The target was a HicA family toxin of a type II toxin-antitoxin system from Acinetobacter: MSQSDKLEQKLRAKPKPVSFPWDDLVTLMKQYGFTVLTRKAKGSHFTFYHPETGLKVKLSRSHPDDVLKGYQIANAIEAIDQVKRDKESS

The starting nanobody, numbered sequentially along its chain, was: QVQLQESGGGLVQAGGSLRLSCAASGRTFRVYSMGWFRQAPGKEREFVAAIQLSSGRTYDADSVKGRFAISRDNAKNTVYLQMNSLKPEDTAVYYCAADRTLFSSEFKFEGDYWGQGTQVTVSS

Predicted starting complex, target first:
Amino acid sequence: MSQSDKLEQKLRAKPKPVSFPWDDLVTLMKQYGFTVLTRKAKGSHFTFYHPETGLKVKLSRSHPDDVLKGYQIANAIEAIDQVKRDKESS
Amino acid sequence: QVQLQESGGGLVQAGGSLRLSCAASGRTFRVYSMGWFRQAPGKEREFVAAIQLSSGRTYDADSVKGRFAISRDNAKNTVYLQMNSLKPEDTAVYYCAADRTLFSSEFKFEGDYWGQGTQVTVSS
């Protein structure tokens, strides 16, 4: 089982993880082909862009905890699922 | 490019209903959310409602909550805005918009692609 597979299992855990680190999210999203769009660095606001599909996901990095909130975990999961669906449809 | 075509606008009496439609087409259609904005004469364009196309999750502006409902038909690449209990204040040009962003309650819907608009006029 790869490290990215372990990260995804953690992200999808039930109950939802209470402290999923931001940097782990970035690692996992990059494994799925997302890049971070930093054209306008507005502190905590980040856009994850998937060039192959054009999908964008906007998330805020929380301070000082740097961990995801539950709704952000849900949004990240939906983004990964959408990329998987787009890949299966091609 | 994504092309958006609105329809269903018109003149209606206060208390009445209308259903707006927005059909999306284009060479490559890679939008993940769609929604509606409106602009009354002399006012700024304002958000009305949006829907995530994959999940069906919706967000409504407070000014229309309980009266308007957004929905989608993914097979037809179409979203609808059901407008009930219409008031003269709802008179505006209604614009369809589509976005490549998987929107959330954290960030407002902004729209990457826009339709030409359809006029809704509510008479007293």

All structures and binding outcomes here were predicted by calculation, and none was measured.

## Position 52

The first variant put asparagine in place of the nanobody's Gln52, a CDR2 residue that only grazed the target's Glu78. The calculation favored it, and it became the parent sequence. Asn52 was just as peripheral, but neighboring Ser54 and Ser55 gained hydrogen bonds to the target's Arg85 and Glu78, respectively. The shorter amide may have let the loop settle against that helix.

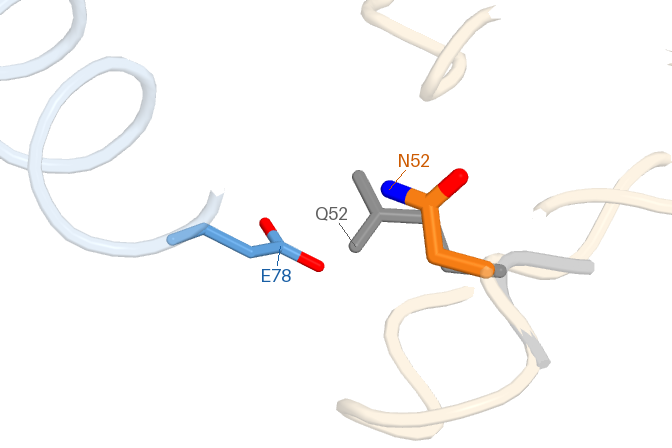
Asparagine in place of Gln52 near Glu78, with the old side chain gray, the new one orange and the target blue. Throughout, dashed lines are the polar contacts of just the one model drawn; some don't hold up in repeat predictions, and the text doesn't count them.

## Position 102

Tyrosine went in place of CDR3's Leu102, which lay against the target's Leu55, Glu78 and Ala79 and paired its backbone with Lys56. This was strongly disfavored. Tyr102 kept the pairing and hydrogen-bonded to Gln82, but left Glu78, as did the nanobody's Ser55. The ring was probably too large for this niche between strand and helix.

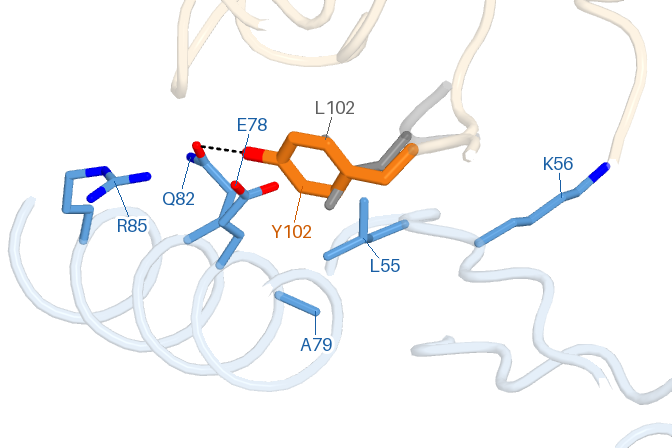
Tyrosine in place of Leu102, with the target's Leu55, Lys56, Glu78, Ala79 and Gln82.

## Positions 29 and 30

In CDR1, leucine stood in place of Phe29, which brushed the target's Thr53 and Gly54, and histidine in place of Arg30, which formed a salt bridge with its Asp86. The calculation disfavored the pair. Leu29 made no lasting contact and His30 merely skimmed Thr53. Losing the salt bridge was a plausible cause, though neither replacement was tested alone.

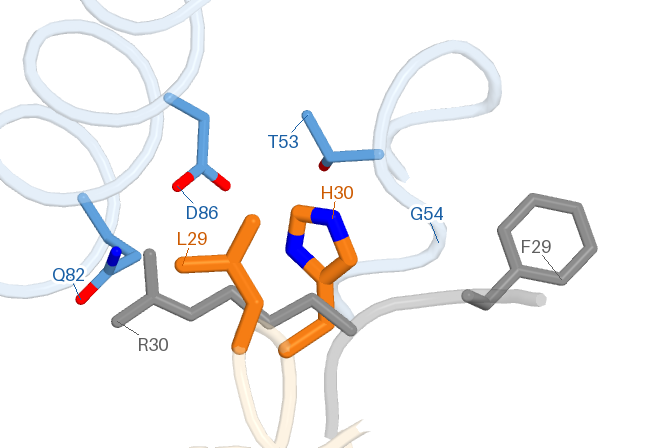
Leucine and histidine in place of Phe29 and Arg30, near the target's Thr53, Gly54 and Asp86.

## Positions 57 and 102

This variant carried arginine in place of Leu102 and leucine in place of Arg57, a CDR2 residue that hydrogen-bonded to the target's Asn75 and paired with its Glu78. It was heavily disfavored, and no reliable complex emerged. Removing a salt bridge or pushing charge into a partly hydrophobic niche could each have been responsible.

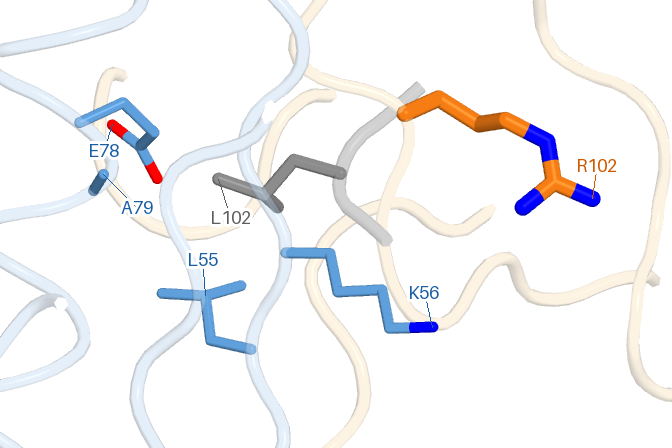
Arginine in place of Leu102, with the target's Leu55, Lys56, Glu78 and Ala79.

## Position 32

Tryptophan was tried in place of CDR1's Tyr32, which rested on the target's Leu55 and Gln82 and hydrogen-bonded to its Asp86. The result was disfavored. Trp32 touched all three and Thr53 too, but the hydrogen bond was gone, suggesting that extra surface could not substitute for the hydroxyl.

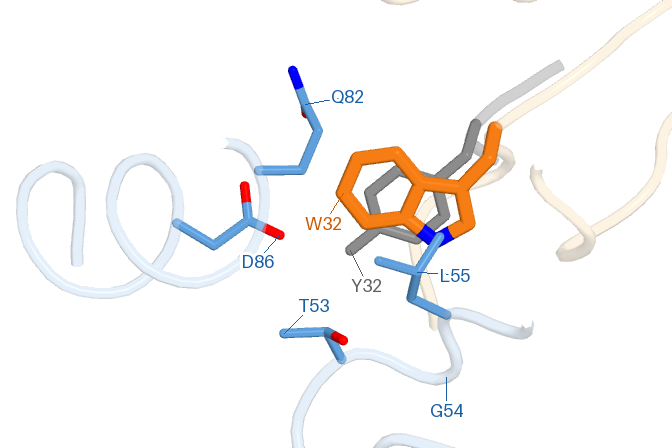
Tryptophan in place of Tyr32, with the target's Thr53, Leu55, Gln82 and Asp86.

## Positions 100 and 104

In CDR3, serine went in place of Arg100, which paired its backbone with the target's Lys56 while holding a like charge nearby. Threonine went in place of Ser104, which hardly reached the target's Asn75. Favored by the calculation, this became the parent sequence. Ser100 kept the pairing and added a hydrogen bond to the Gly54 backbone, while Thr104 settled against Asn75. Relieved repulsion, better packing or both apparently outweighed the loss of Arg57's salt bridge.

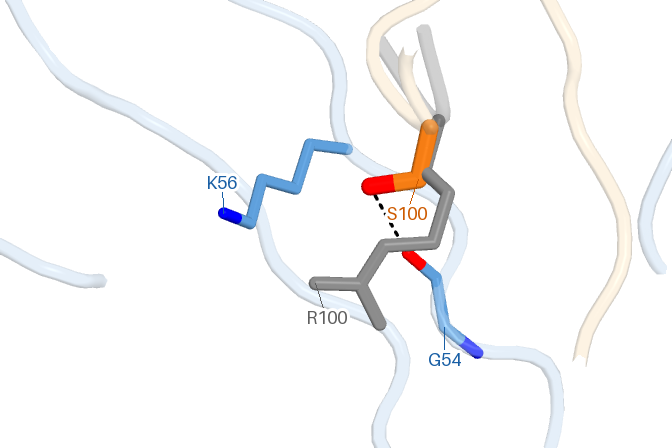
Serine in place of Arg100, beside the target's Gly54 and Lys56.

## Positions 54 and 100

The next variant had tyrosine in place of Ser54, which hydrogen-bonded to the target's Gln82 and Arg85, and aspartate in place of Ser100, with its bonds to Gly54 and Lys56. The calculation strongly disfavored it and could not place the nanobody reliably. Crowding at 54 was one possibility, but the aspartate could not be excluded.

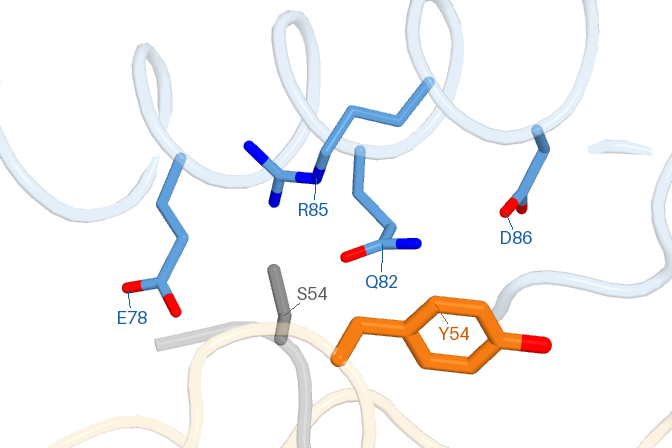
Tyrosine in place of Ser54, near the target's Glu78, Gln82 and Arg85.

## Position 107

Glutamate was put in place of CDR3's Phe107, whose ring covered the target's His45, Lys58, Leu59 and Ser60. It was disfavored by a wide margin. Glu107 touched only Lys58, so this patch seemed to need broad coverage more than a complementary charge.

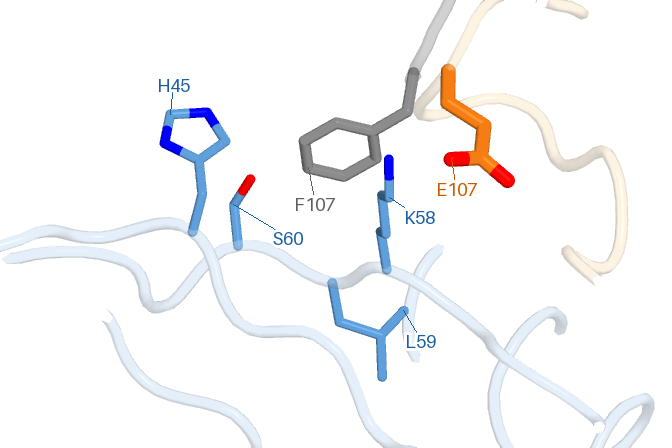
Glutamate in place of Phe107, with the target's His45, Lys58, Leu59 and Ser60.

## Positions 101 and 107

Leucine in place of Phe107 was combined with phenylalanine in place of Thr101, a CDR3 residue lying against the target's Lys56 and Lys58. The calculation strongly disfavored the combination. Phe101 reached additionally to Thr47 and Val57, but Leu107, like the glutamate, retained only Lys58. The uncovered patch was a likely cost, although the share due to Phe101 remained unknown.

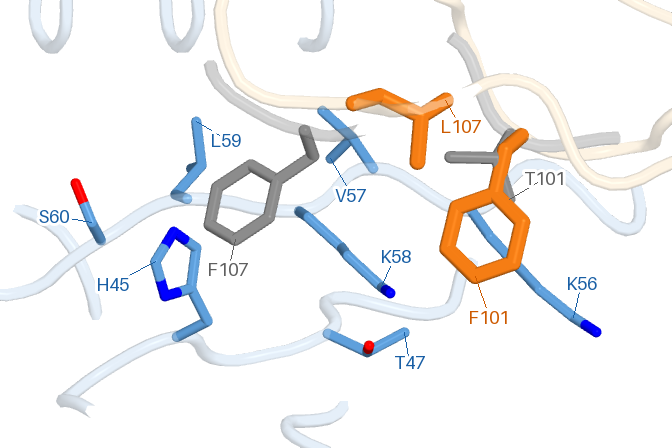
Phenylalanine and leucine in place of Thr101 and Phe107, with the target's His45, Thr47 and Lys56 through Ser60.

## Positions 103 and 105

Valine went in place of Phe103 and glutamate in place of Ser105, two CDR3 residues without persistent target contacts. This variant was favored and became the parent sequence. Neither new residue engaged the target consistently, though Leu102 now reached the target's Val57. The contacts did little to explain the gain.

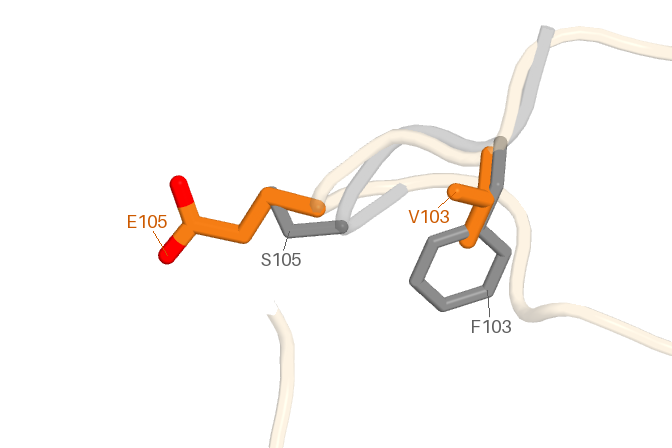
Valine and glutamate in place of Phe103 and Ser105, with no target residue close enough to draw.

## Position 32 with glycine

Glycine was tried in place of Tyr32, which lay against the target's Leu55, Gln82 and Asp86 and hydrogen-bonded to the last. The replacement was sharply disfavored. Gly32 scarcely met Leu55, and the nanobody's Ser54 and Leu102 lost contacts with Glu78. Its Arg30 took up some of the vacated surface, apparently a poor substitute for the ring.

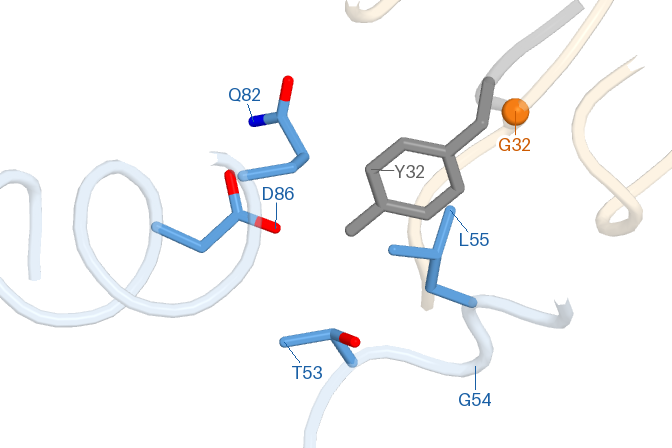
Glycine in place of Tyr32, with the target's Leu55, Gln82 and Asp86.

## Position 32 with tryptophan

Tryptophan in place of Tyr32, with those same contacts at stake, was now tested in the updated parent sequence. The calculation disfavored it, this time strongly. Trp32 lay on the target's Leu55 and Gln82 and hydrogen-bonded to the Thr53 backbone, but left Asp86, again pointing to the value of tyrosine's bond there.

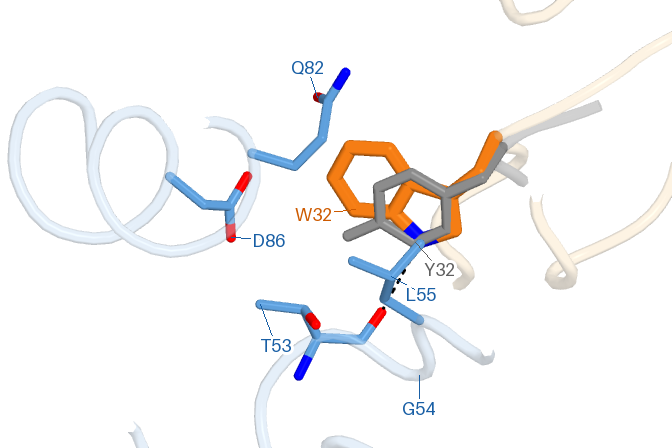
Tryptophan in place of Tyr32, near the target's Thr53, Leu55, Gln82 and Asp86.

## Position 100

Asparagine stood in place of Ser100, which bonded to the backbones of the target's Gly54 and Lys56. The calculation was essentially indifferent, and serine stayed. Asn100 traded the Gly54 bond for simple contact and kept the Lys56 pairing, so either small, neutral side chain seemed adequate.

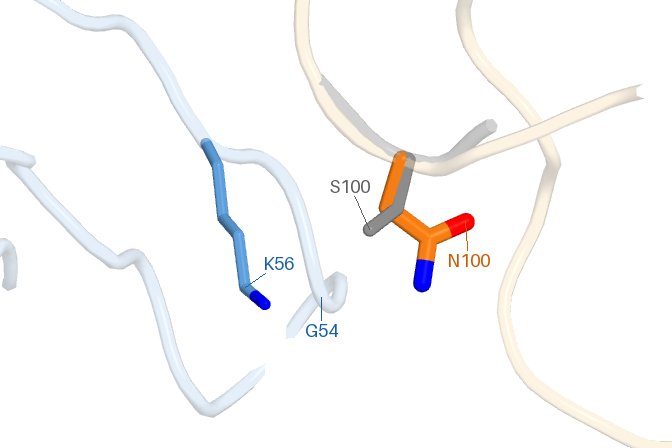
Asparagine in place of Ser100, beside the target's Gly54 and Lys56.

## Position 32 with leucine

Leucine went in place of Tyr32, the residue spanning the target's Leu55, Gln82 and Asp86. It was heavily disfavored, with no trustworthy arrangement of the complex. Taken with glycine and tryptophan, this suggested that the site needed both a ring and a well-placed hydroxyl.

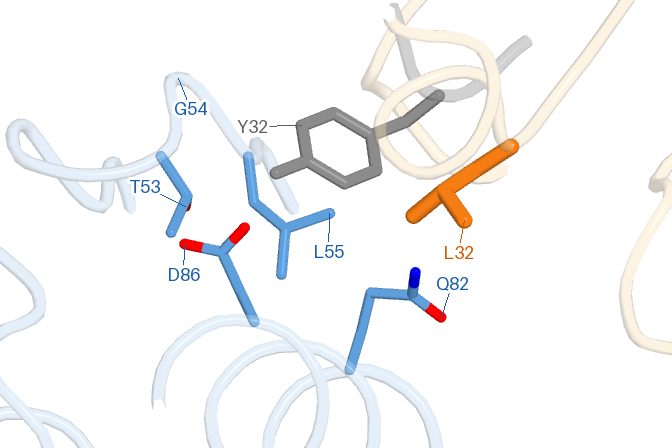
Leucine in place of Tyr32, with the target's Leu55, Gln82 and Asp86.

## Position 54

Glycine was put in place of Ser54, which by then hydrogen-bonded to the target's Glu78, Gln82 and Arg85. The calculation favored it, making it the parent sequence. Gly54 only brushed Gln82 and Arg85, but the nanobody's Arg30 and Tyr32 closed on the target's Thr53, Tyr32 bonding to its backbone. Removing the side chain may have let CDR1 seat better, at the price of serine's bonds and Ser100's bond to the target's Gly54.

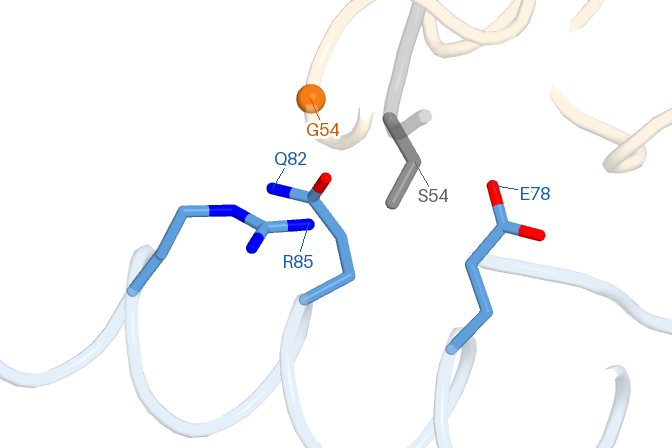
Glycine in place of Ser54, near the target's Glu78, Gln82 and Arg85.

## Position 106

This variant had methionine in place of CDR3's Glu106, which hydrogen-bonded to the target's Ser60 and Tyr71. It was strongly disfavored. Met106 leaned on Tyr71 without either bond, and CDR1 lost its hold on Thr53. The two target hydroxyls probably needed a good acceptor.

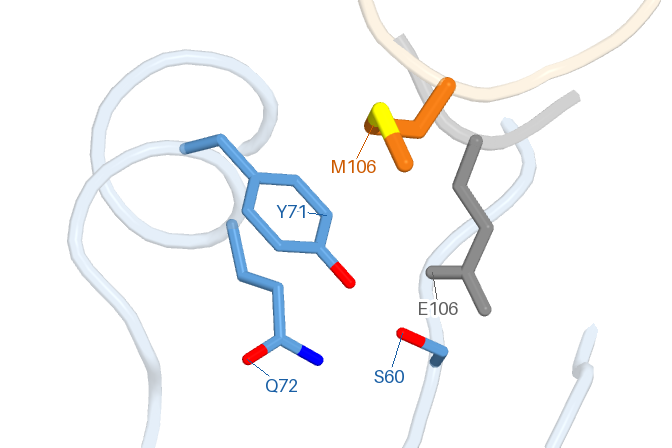
Methionine in place of Glu106, with the target's Ser60, Tyr71 and Gln72.

## Positions 54 and 105

Tyrosine went in place of both the nanobody's Gly54, lightly touching the target's Gln82 and Arg85, and Glu105, which now lay against Tyr71 and hydrogen-bonded to Asn75. The calculation disfavored this by a wide margin. Tyr54 rested on Gln82, Tyr105 found no stable partner, and Tyr32 lost its packing against Thr53. Bulk at 54, the loss of Glu105's contacts or both could have been responsible.

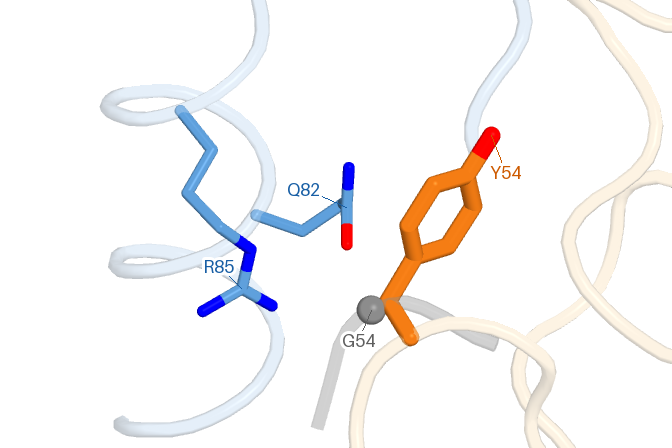
Tyrosine in place of Gly54, with the target's Gln82 and Arg85.

## What the target wants

The best design carried Asn52, Gly54, Ser100, Val103, Thr104 and Glu105. It was strongly favored over the starting nanobody, with a confidently predicted interface: QVQLQESGGGLVQAGGSLRLSCAASGRTFRVYSMGWFRQAPGKEREFVAAINLGSGRTYDADSVKGRFAISRDNAKNTVYLQMNSLKPEDTAVYYCAADSTLVTEEFKFEGDYWGQGTQVTVSS

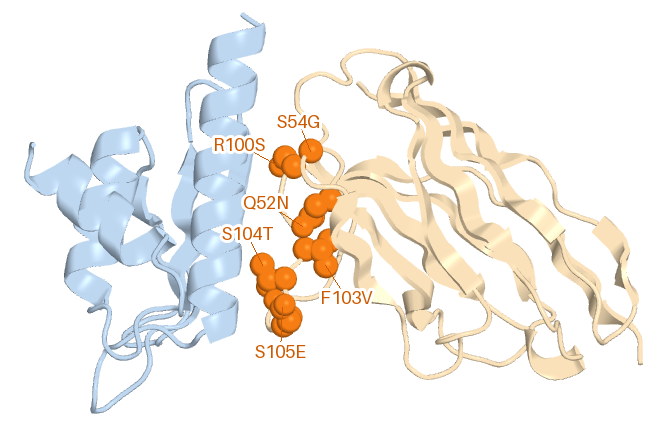
The final complex, with the target pale blue, the nanobody pale orange and side chains differing from the start as orange spheres.

The predictions favored a CDR3 that paired with the target's Lys56 backbone through positions 100 and 102, with a small neutral residue at 100 and leucine at 102 between strand and helix. They favored phenylalanine at 107 over the target's His45 and Lys58 through Ser60, glutamate at 106 for Ser60 and Tyr71, and tyrosine at 32 to cover Leu55 and bond to Asp86.

In CDR2, they favored asparagine at 52 and glycine at 54. In the final model, the nanobody's Asn52, Ser55 and Arg57 surrounded the target's Glu78, Thr104 and Glu105 met Asn75, and Glu110 paired with Lys58, though most of these residues were never tested singly.

The predictions argued against replacing Tyr32 or Phe107, enlarging Leu102 or making 106 nonpolar. Less certainly, because the evidence came from paired replacements, they also argued against bulk at 54 and against positive charge at 100, beside the target's Lys56.